Minibinder variants against a Bacteroidota DUF5655 domain-containing protein

The starting design was a 90-residue minibinder that rested its second and fourth helices against the strands and adjoining loops of a DUF5655 domain-containing protein from Bacteroidota. All structures and outcomes here were computed, and none was tested by experiment.

Target sequence: MSEGEDLSAYLNGKTEYTLALFRFFIAEFSKLGDVNVRPLKSMIAIEGNHNYAHITNLGKNYIHIVFHFSQPFTDNLCFSKIAQVPGTRQFNHHLRIYHKDDLNEEVKAYMKMAVLGLERA

Starting binder sequence: GLRKVLEEVERDIREGKYFDADEVLQDNLFIKYPDVAKDPEVNRAARELISLLEDAGYAAFYLGDHSLAKPALEQLEKLRAEIAKAGALN

The two are predicted to dock like this:
């Protein structure tokens, strides 16, 4: 069984800058709904009664976030990549945040969509 | 140097640790060697590898499918060649 002790392992060795970004991101998500942070084998799940997003990387000066929607939102300014999971209707929407201001109104709208379960894959 | 960075990336890909490989590449090439990363051909090859690693990570996560490891390794060799062409493979 995966435990909260593995979150400490995921966060061990990360820069203070990135840990501050991570805490800020979780705090902003928590303003939108109930949030649990669950470490998985290769990523961190951000979830409530359903999955909201994954964090796949806490790099030296960024965090990499993936939202999972049932359609590609190609008219955007924030996603570095949108990729369909083969054989499914799931579209993974990738973004990296490097600064707190990167969590802008557009990104917060997608975070809200995730919390509300809109366009769930 | 970058030779050891790419060896670590290769090792991670071969072990099915695609998000780890992505992180090693981004944390080292773009942060420690920004002048190398600015070279247009190096930059393109690196971004293409990153995109493949992101896809590979999710294919492994959702499906247990490691078939993207081969194209990721092929793209890594293209990146290695561009870094070598830029005189930075040391």
């Amino acid at each position: 069984m995966s435990e909260g002790e593995d979150l400490s392992a995921y966060l061990n060795g990360k820069t203070e800058y990135t840990l501050a970004l991570f805490r800020f991101f979780i705090a902003e998500f928590s303003k939108l709904g109930d949030v649990n942070v669950r470490p998985l084998k290769s990523m961190i799940a951000i979830e409530g009664n359903h999955n909201y997003a994954h964090i796949t990387n806490l790099g030296k000066n960024y965090i990499h976030i993936v939202f999972h929607f049932s359609q590609p939102f190609t008219d955007n300014l924030c996603f570095s990549k949108i990729a369909q999971v083969p054989g499914t209707r799931q579209f993974n929407h990738h973004l990296r945040i490097y600064h707190k201001d990167d969590l802008n109104e557009e990104v917060k709208a997608y975070m809200k969509m995730a919390v509300l379960g809109l366009e769930r894959a | 140097g970058l030779r050891k960075v790419l060896e670590e990336v290769e090792r991670d890909i071969r072990e099915g640790k695609y998000f780890d490989a992505d992180e090693v590449l981004q944390d080292n090439l773009f942060i420690k060697y920004p002048d190398v990363a600015k070279d247009p051909e190096v930059n393109r090859a690196a971004r293409e590898l990153i995109s493949l690693l992101e896809d590979a990570g999710y294919a492994a996560f959702y499906l247990g499918d490691h078939s993207l490891a081969k194209p990721a390794l092929e793209q890594l060799e293209k990146l290695r060649a561009e870094i070598a062409k830029a005189g930075a493979l040391n």

On binder helix 4, Y58 and F61 covered a patch around target M43, Y62 lay against target V85, and E54 and D55 paired with target K81. On helix 2, F19 touched target M43 and T56, E23 paired with target K14, and D27 hydrogen-bonded to the backbone of target K60. Each step was built on and compared with the baseline, the best design up to that point.

1. Y58F gave a predicted interface better than that of the starting design. The tyrosine, on helix 4, had hydrogen-bonded to target H54. Phenylalanine lost that contact, kept target M43, T56, V66 and H94, and reached H68 and N92. Without the hydroxyl, the ring may have settled more comfortably into this partly nonpolar patch. Y58F was carried forward.

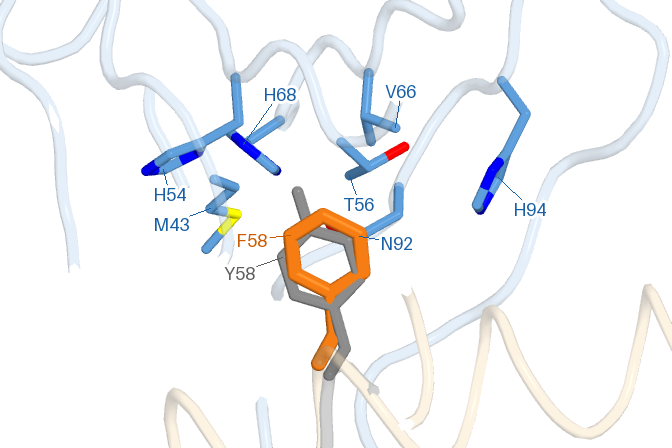
Y58F, with the old side chain in gray, the new one in orange, and target residues including M43, H54, V66 and H68 in blue. Throughout, dashed lines are the polar contacts of just the one model drawn; the text goes by what most predictions agree on, which may be fewer bonds.

2. Following E23D and S51D, the binder was predicted to bind far less tightly. On helix 2, the shorter D23 touched target N57 instead of K14 and G59. On helix 4, D51 kept a backbone hydrogen bond to target K81 but lost the serine's other bond to it and formed no salt bridge. Another acid beside binder E54 and D55 may have been unfavorable, although the two substitutions were not separated.

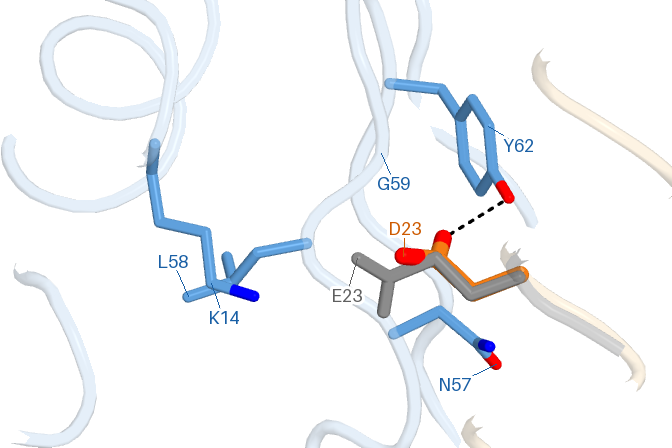
E23D beside target K14, N57 and G59.

3. The F58A and F61Y variant was modelled as strongly affinity-lowering. Binder F58 had sat among target M43, T56, V66 and their neighbors, and F61 against target L40 and M43. The variant could not be placed reliably. Alanine probably left the central patch unfilled, while tyrosine may have brought an unwelcome hydroxyl to a nonpolar surface.

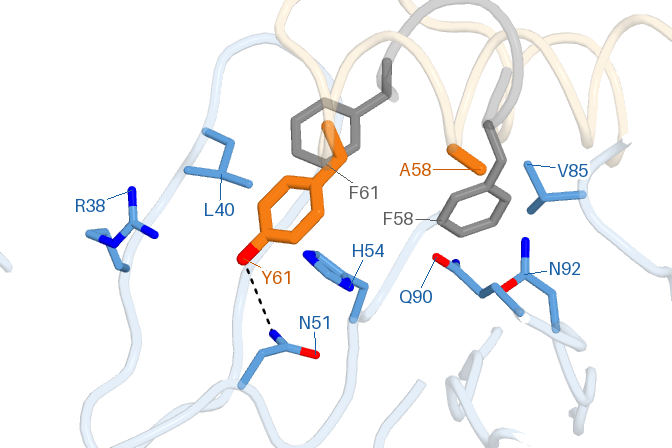
F58A and F61Y with target L40, H54, V85 and N92.

4. With D27W and E54Q, the computed interface was much worse than the baseline's. Binder W27 still touched target K60 but lost the aspartate's hydrogen bond to its backbone. Binder Q54 exchanged salt bridges with target K81 and R96 for hydrogen bonds to T56 and N57. Tryptophan's inability to accept a bond from the loop as aspartate can was one plausible cause.

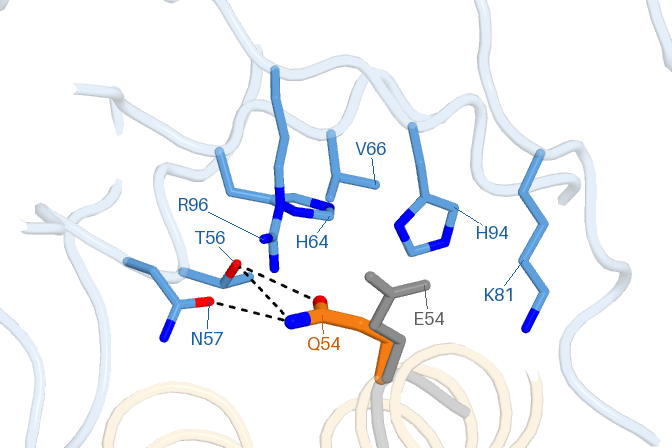
E54Q among target T56, N57, K81 and R96.

5. After F58V and F61A, much weaker binding was expected. Both helix 4 rings that had covered target M43 were gone, and no dependable binding arrangement emerged. The replacements were still nonpolar, which suggested that this surface needed size and shape as well as hydrophobicity.

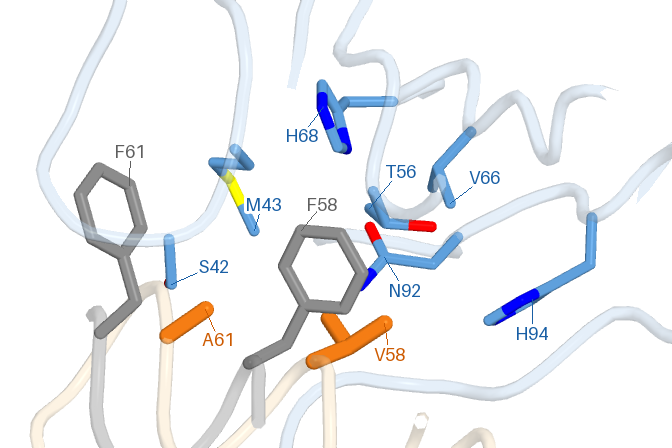
F58V and F61A with target M43, T56, V66 and H94.

6. F19S with I31W was predicted to lower affinity. On helix 2, S19 kept the backbone hydrogen bond to target N57 but lost the ring's contact with T56. Binder W31 touched target K60, as isoleucine had, and added N61. The extra loop contact apparently did not make up for the lost packing, or the tryptophan carried its own cost.

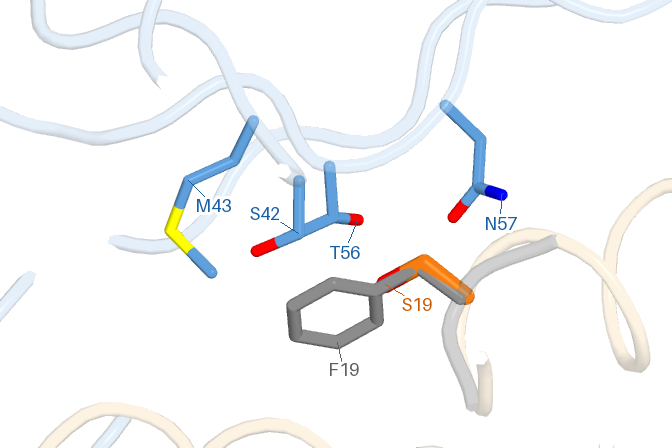
F19S near target M43, T56 and N57.

7. For Q26H and D27L, the modelled interface fell far below the baseline's. Binder Q26 had lain against target Y62 and hydrogen-bonded to target R96, while binder D27 had bonded to the backbone of target K60. The variant's placement was too uncertain to show new contacts. A leucine side chain cannot hydrogen-bond, so the result fit a role for D27, as in step 4, without clearing the histidine.

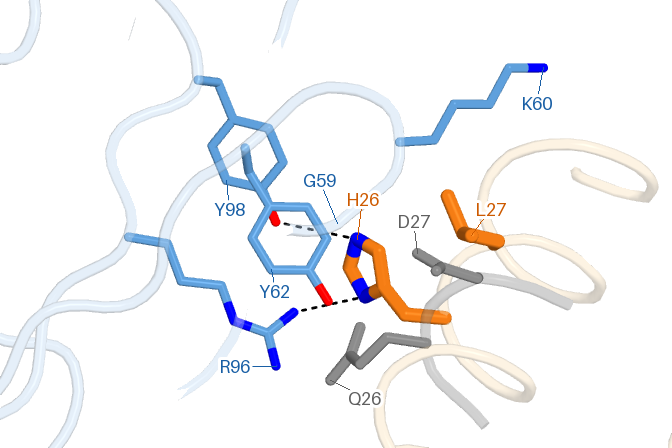
Q26H and D27L with target G59, K60, Y62 and R96.

8. Following I31E and E54F, the binder was expected to hold the target far more weakly. Binder I31 had touched target K60, and E54 had bridged target K81 and R96. No convincing complex was obtained. An uncharged ring between two basic side chains was probably a poor fit, though I31E may have contributed.

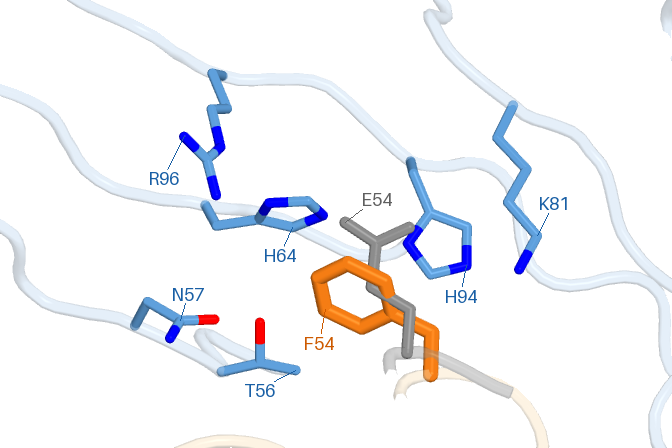
E54F among target H64, K81, H94 and R96.

9. The Q26M and L63F variant was computed to enhance affinity. On helix 2, M26 gave up the hydrogen bond to target R96 but stayed against target Y62 and R96. On helix 4, F63 touched target V85, as leucine had. Methionine may have suited the flat faces of tyrosine and arginine, or phenylalanine may have covered the valine better. Both substitutions entered the baseline.

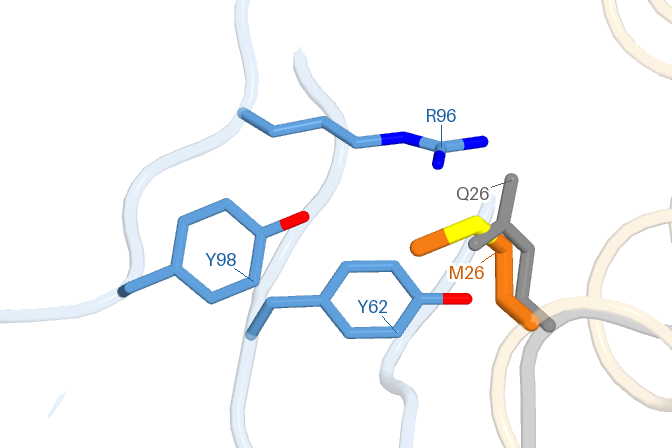
Q26M beside target Y62, R96 and Y98.

10. E23Q with E54Q left the predicted interface about equal to the baseline's. The salt bridges to target K14, K81 and R96 from these positions disappeared. Binder Q23 instead hydrogen-bonded to the backbone of target L58, and Q54 to target T56, N57 and H64, which may have compensated. This made D27W the likelier source of the loss in step 4. The baseline kept both glutamates.

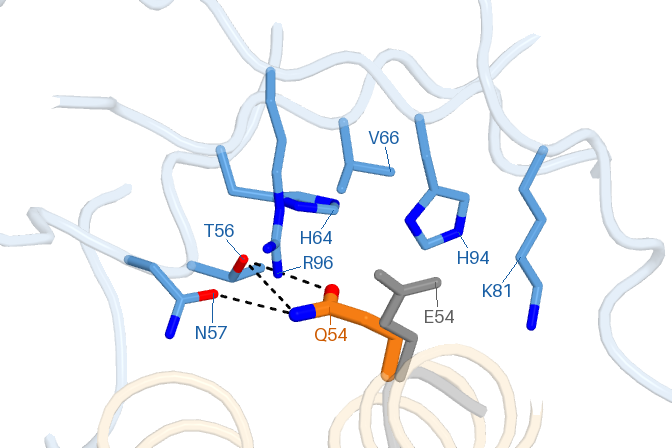
E54Q with target T56, N57, H64, K81 and R96.

11. After E23Y, the binder was predicted to bind less tightly. The tyrosine lay against target L58 and G59 without the glutamate's bonds to target K14 and N57, and binder D27 lost contact with target G59. Since an uncharged glutamine had been tolerated, crowding of the loop seemed a better explanation than loss of charge.

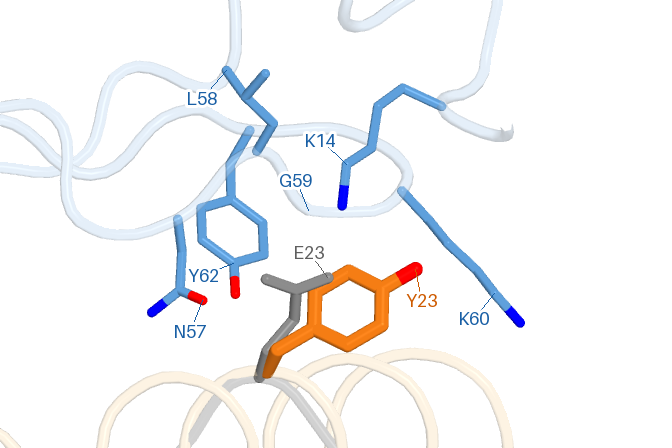
E23Y near target K14, N57, L58 and G59.

12. F19I with Y62Q was modelled as sharply affinity-lowering. Binder I19 retained target T56 and N57 but no longer reached M43. On helix 4, Q62 kept a hydrogen bond to target Q90 while losing the tyrosine's contacts with target H68 and V85. Each substitution removed a ring and some nonpolar packing, so either could have been responsible.

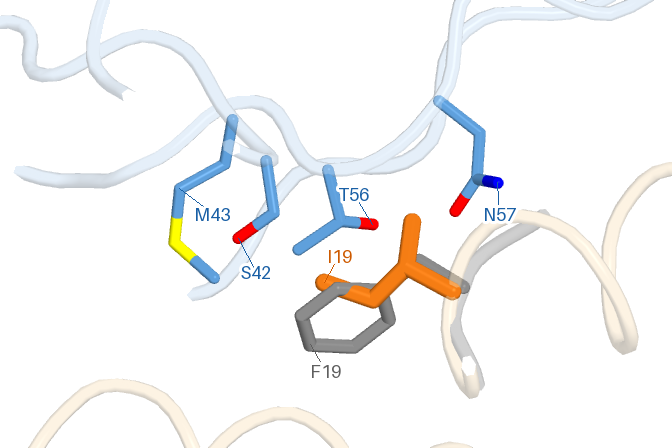
F19I beside target M43, T56 and N57.

13. For F19H and I50K, the computed interface was far worse than the baseline's. Binder F19 had covered target M43 and T56, whereas I50, on helix 4, had only grazed target R96. The variant had no trustworthy position on the target. Histidine may have been too polar for its patch, or lysine may have been repelled by the arginine.

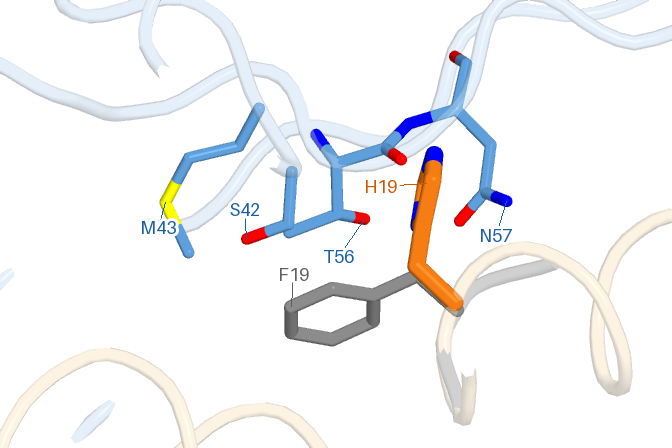
F19H, superimposed on the baseline's pose, with target M43, T56 and N57.

14. Following D22E and K32D, tighter binding was predicted. On helix 2, the longer E22 kept the salt bridge to target R96 and added a hydrogen bond to target H64. Binder K32 had brushed the like-charged target K60, and D32 now formed a salt bridge with it. Turning repulsion into attraction plausibly helped, although this step did not separate the substitutions. Both were carried forward.

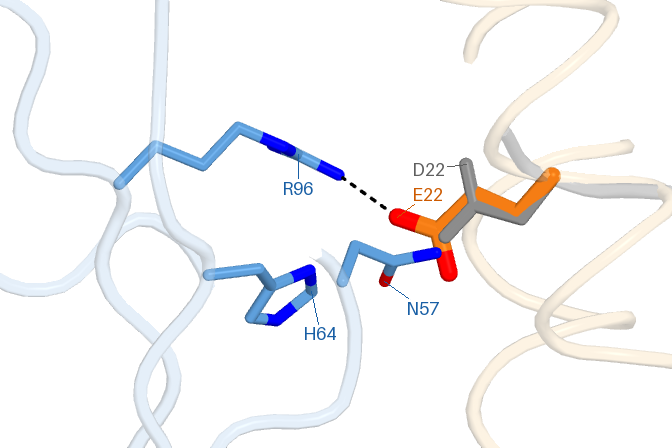
D22E with target N57, H64 and R96.

15. The F19Y and D32E variant was expected to lower affinity. Binder Y19 kept the contacts with target M43, T56 and N57, and E32 still paired with target K60. The contacts did not explain why an added hydroxyl or a longer acid should have hurt.

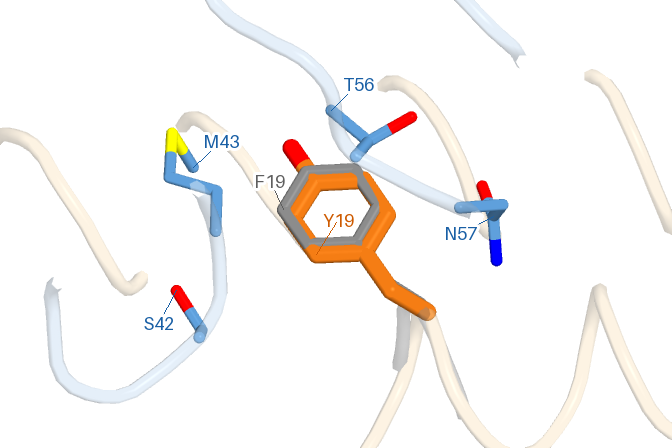
F19Y near target S42, M43, T56 and N57.

16. With E22D and I31G, the modelled interface roughly matched the baseline's. Binder D22 only skimmed target H64 and R96, where glutamate had bonded, and G31 lost the isoleucine's packing against target K60, N61 and Y62. Those contacts therefore seemed dispensable, pointing indirectly to K32D as the useful change in step 14. Neither substitution was kept.

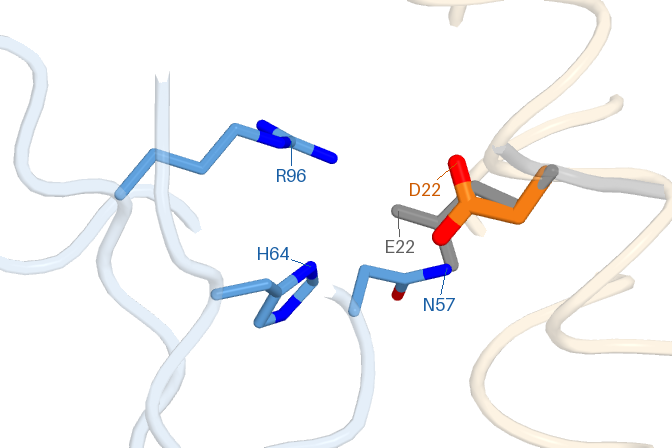
E22D beside target N57, H64 and R96.

17. After E23S, the binder was predicted to bind about as tightly as the baseline. Serine kept the hydrogen bond to target N57 but lost the salt bridge to target K14 and the contact with G59. The bridge apparently added little, so its loss alone was unlikely to explain step 2. The baseline retained E23.

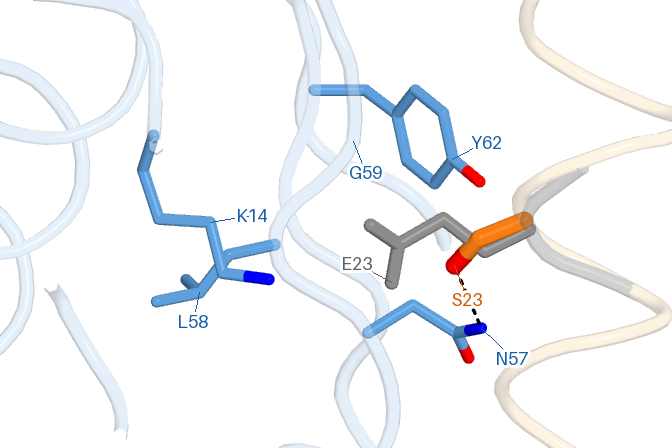
E23S with target K14, N57 and G59.

18. E22M with D27K was computed to lower affinity greatly. Binder E22 had paired with target R96, and D27 had held the backbone of target K60. The variant could not be positioned with confidence. Because the bonds of binder E22 had seemed dispensable, suspicion fell more on D27K, which replaced a hydrogen-bond acceptor with a positive charge next to a target lysine.

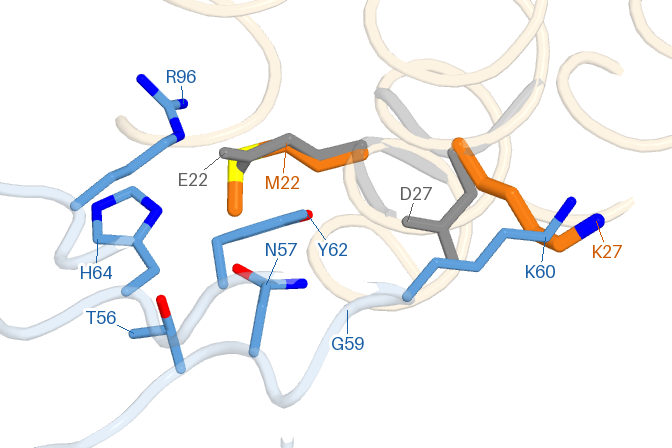
D27K and E22M, superimposed on the baseline's pose, with target G59, K60, H64 and R96.

The best design came from step 14 and carried D22E, Q26M, K32D, Y58F and L63F. Its interface was predicted with confidence and ranked far above that of the starting design.

Final binder sequence: GLRKVLEEVERDIREGKYFDAEEVLMDNLFIDYPDVAKDPEVNRAARELISLLEDAGFAAFYFGDHSLAKPALEQLEKLRAEIAKAGALN

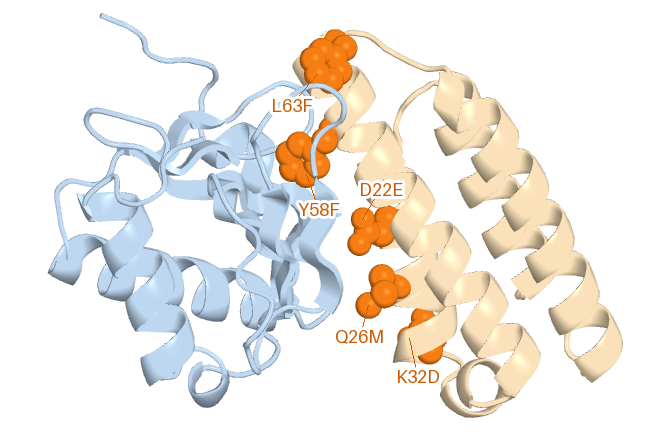
The final complex, with the target in pale blue, the binder in pale orange, and side chains that differed from the start as orange spheres.

Overall, the predictions favored aromatic packing bordered by acidic or polar groups. The clearest preference was phenylalanine over tyrosine at binder position 58, against target M43, T56 and V66. Paired substitutions also supported binder F19 and F61 around target M43, binder Y62 and F63 against target V85, and binder M26 against target Y62 and R96. Near target K60, the favored binder residues were D27 for the backbone hydrogen bond and D32 for the salt bridge. Binder position 54 accepted glutamate or glutamine, position 23 accepted glutamate, glutamine or serine, and positions 22 and 31 tolerated smaller side chains. The predictions argued against shrinking the binder's interface rings or making them more polar, placing bulky rings at 23 or 54, replacing D27, and setting lysines opposite target K60 or R96.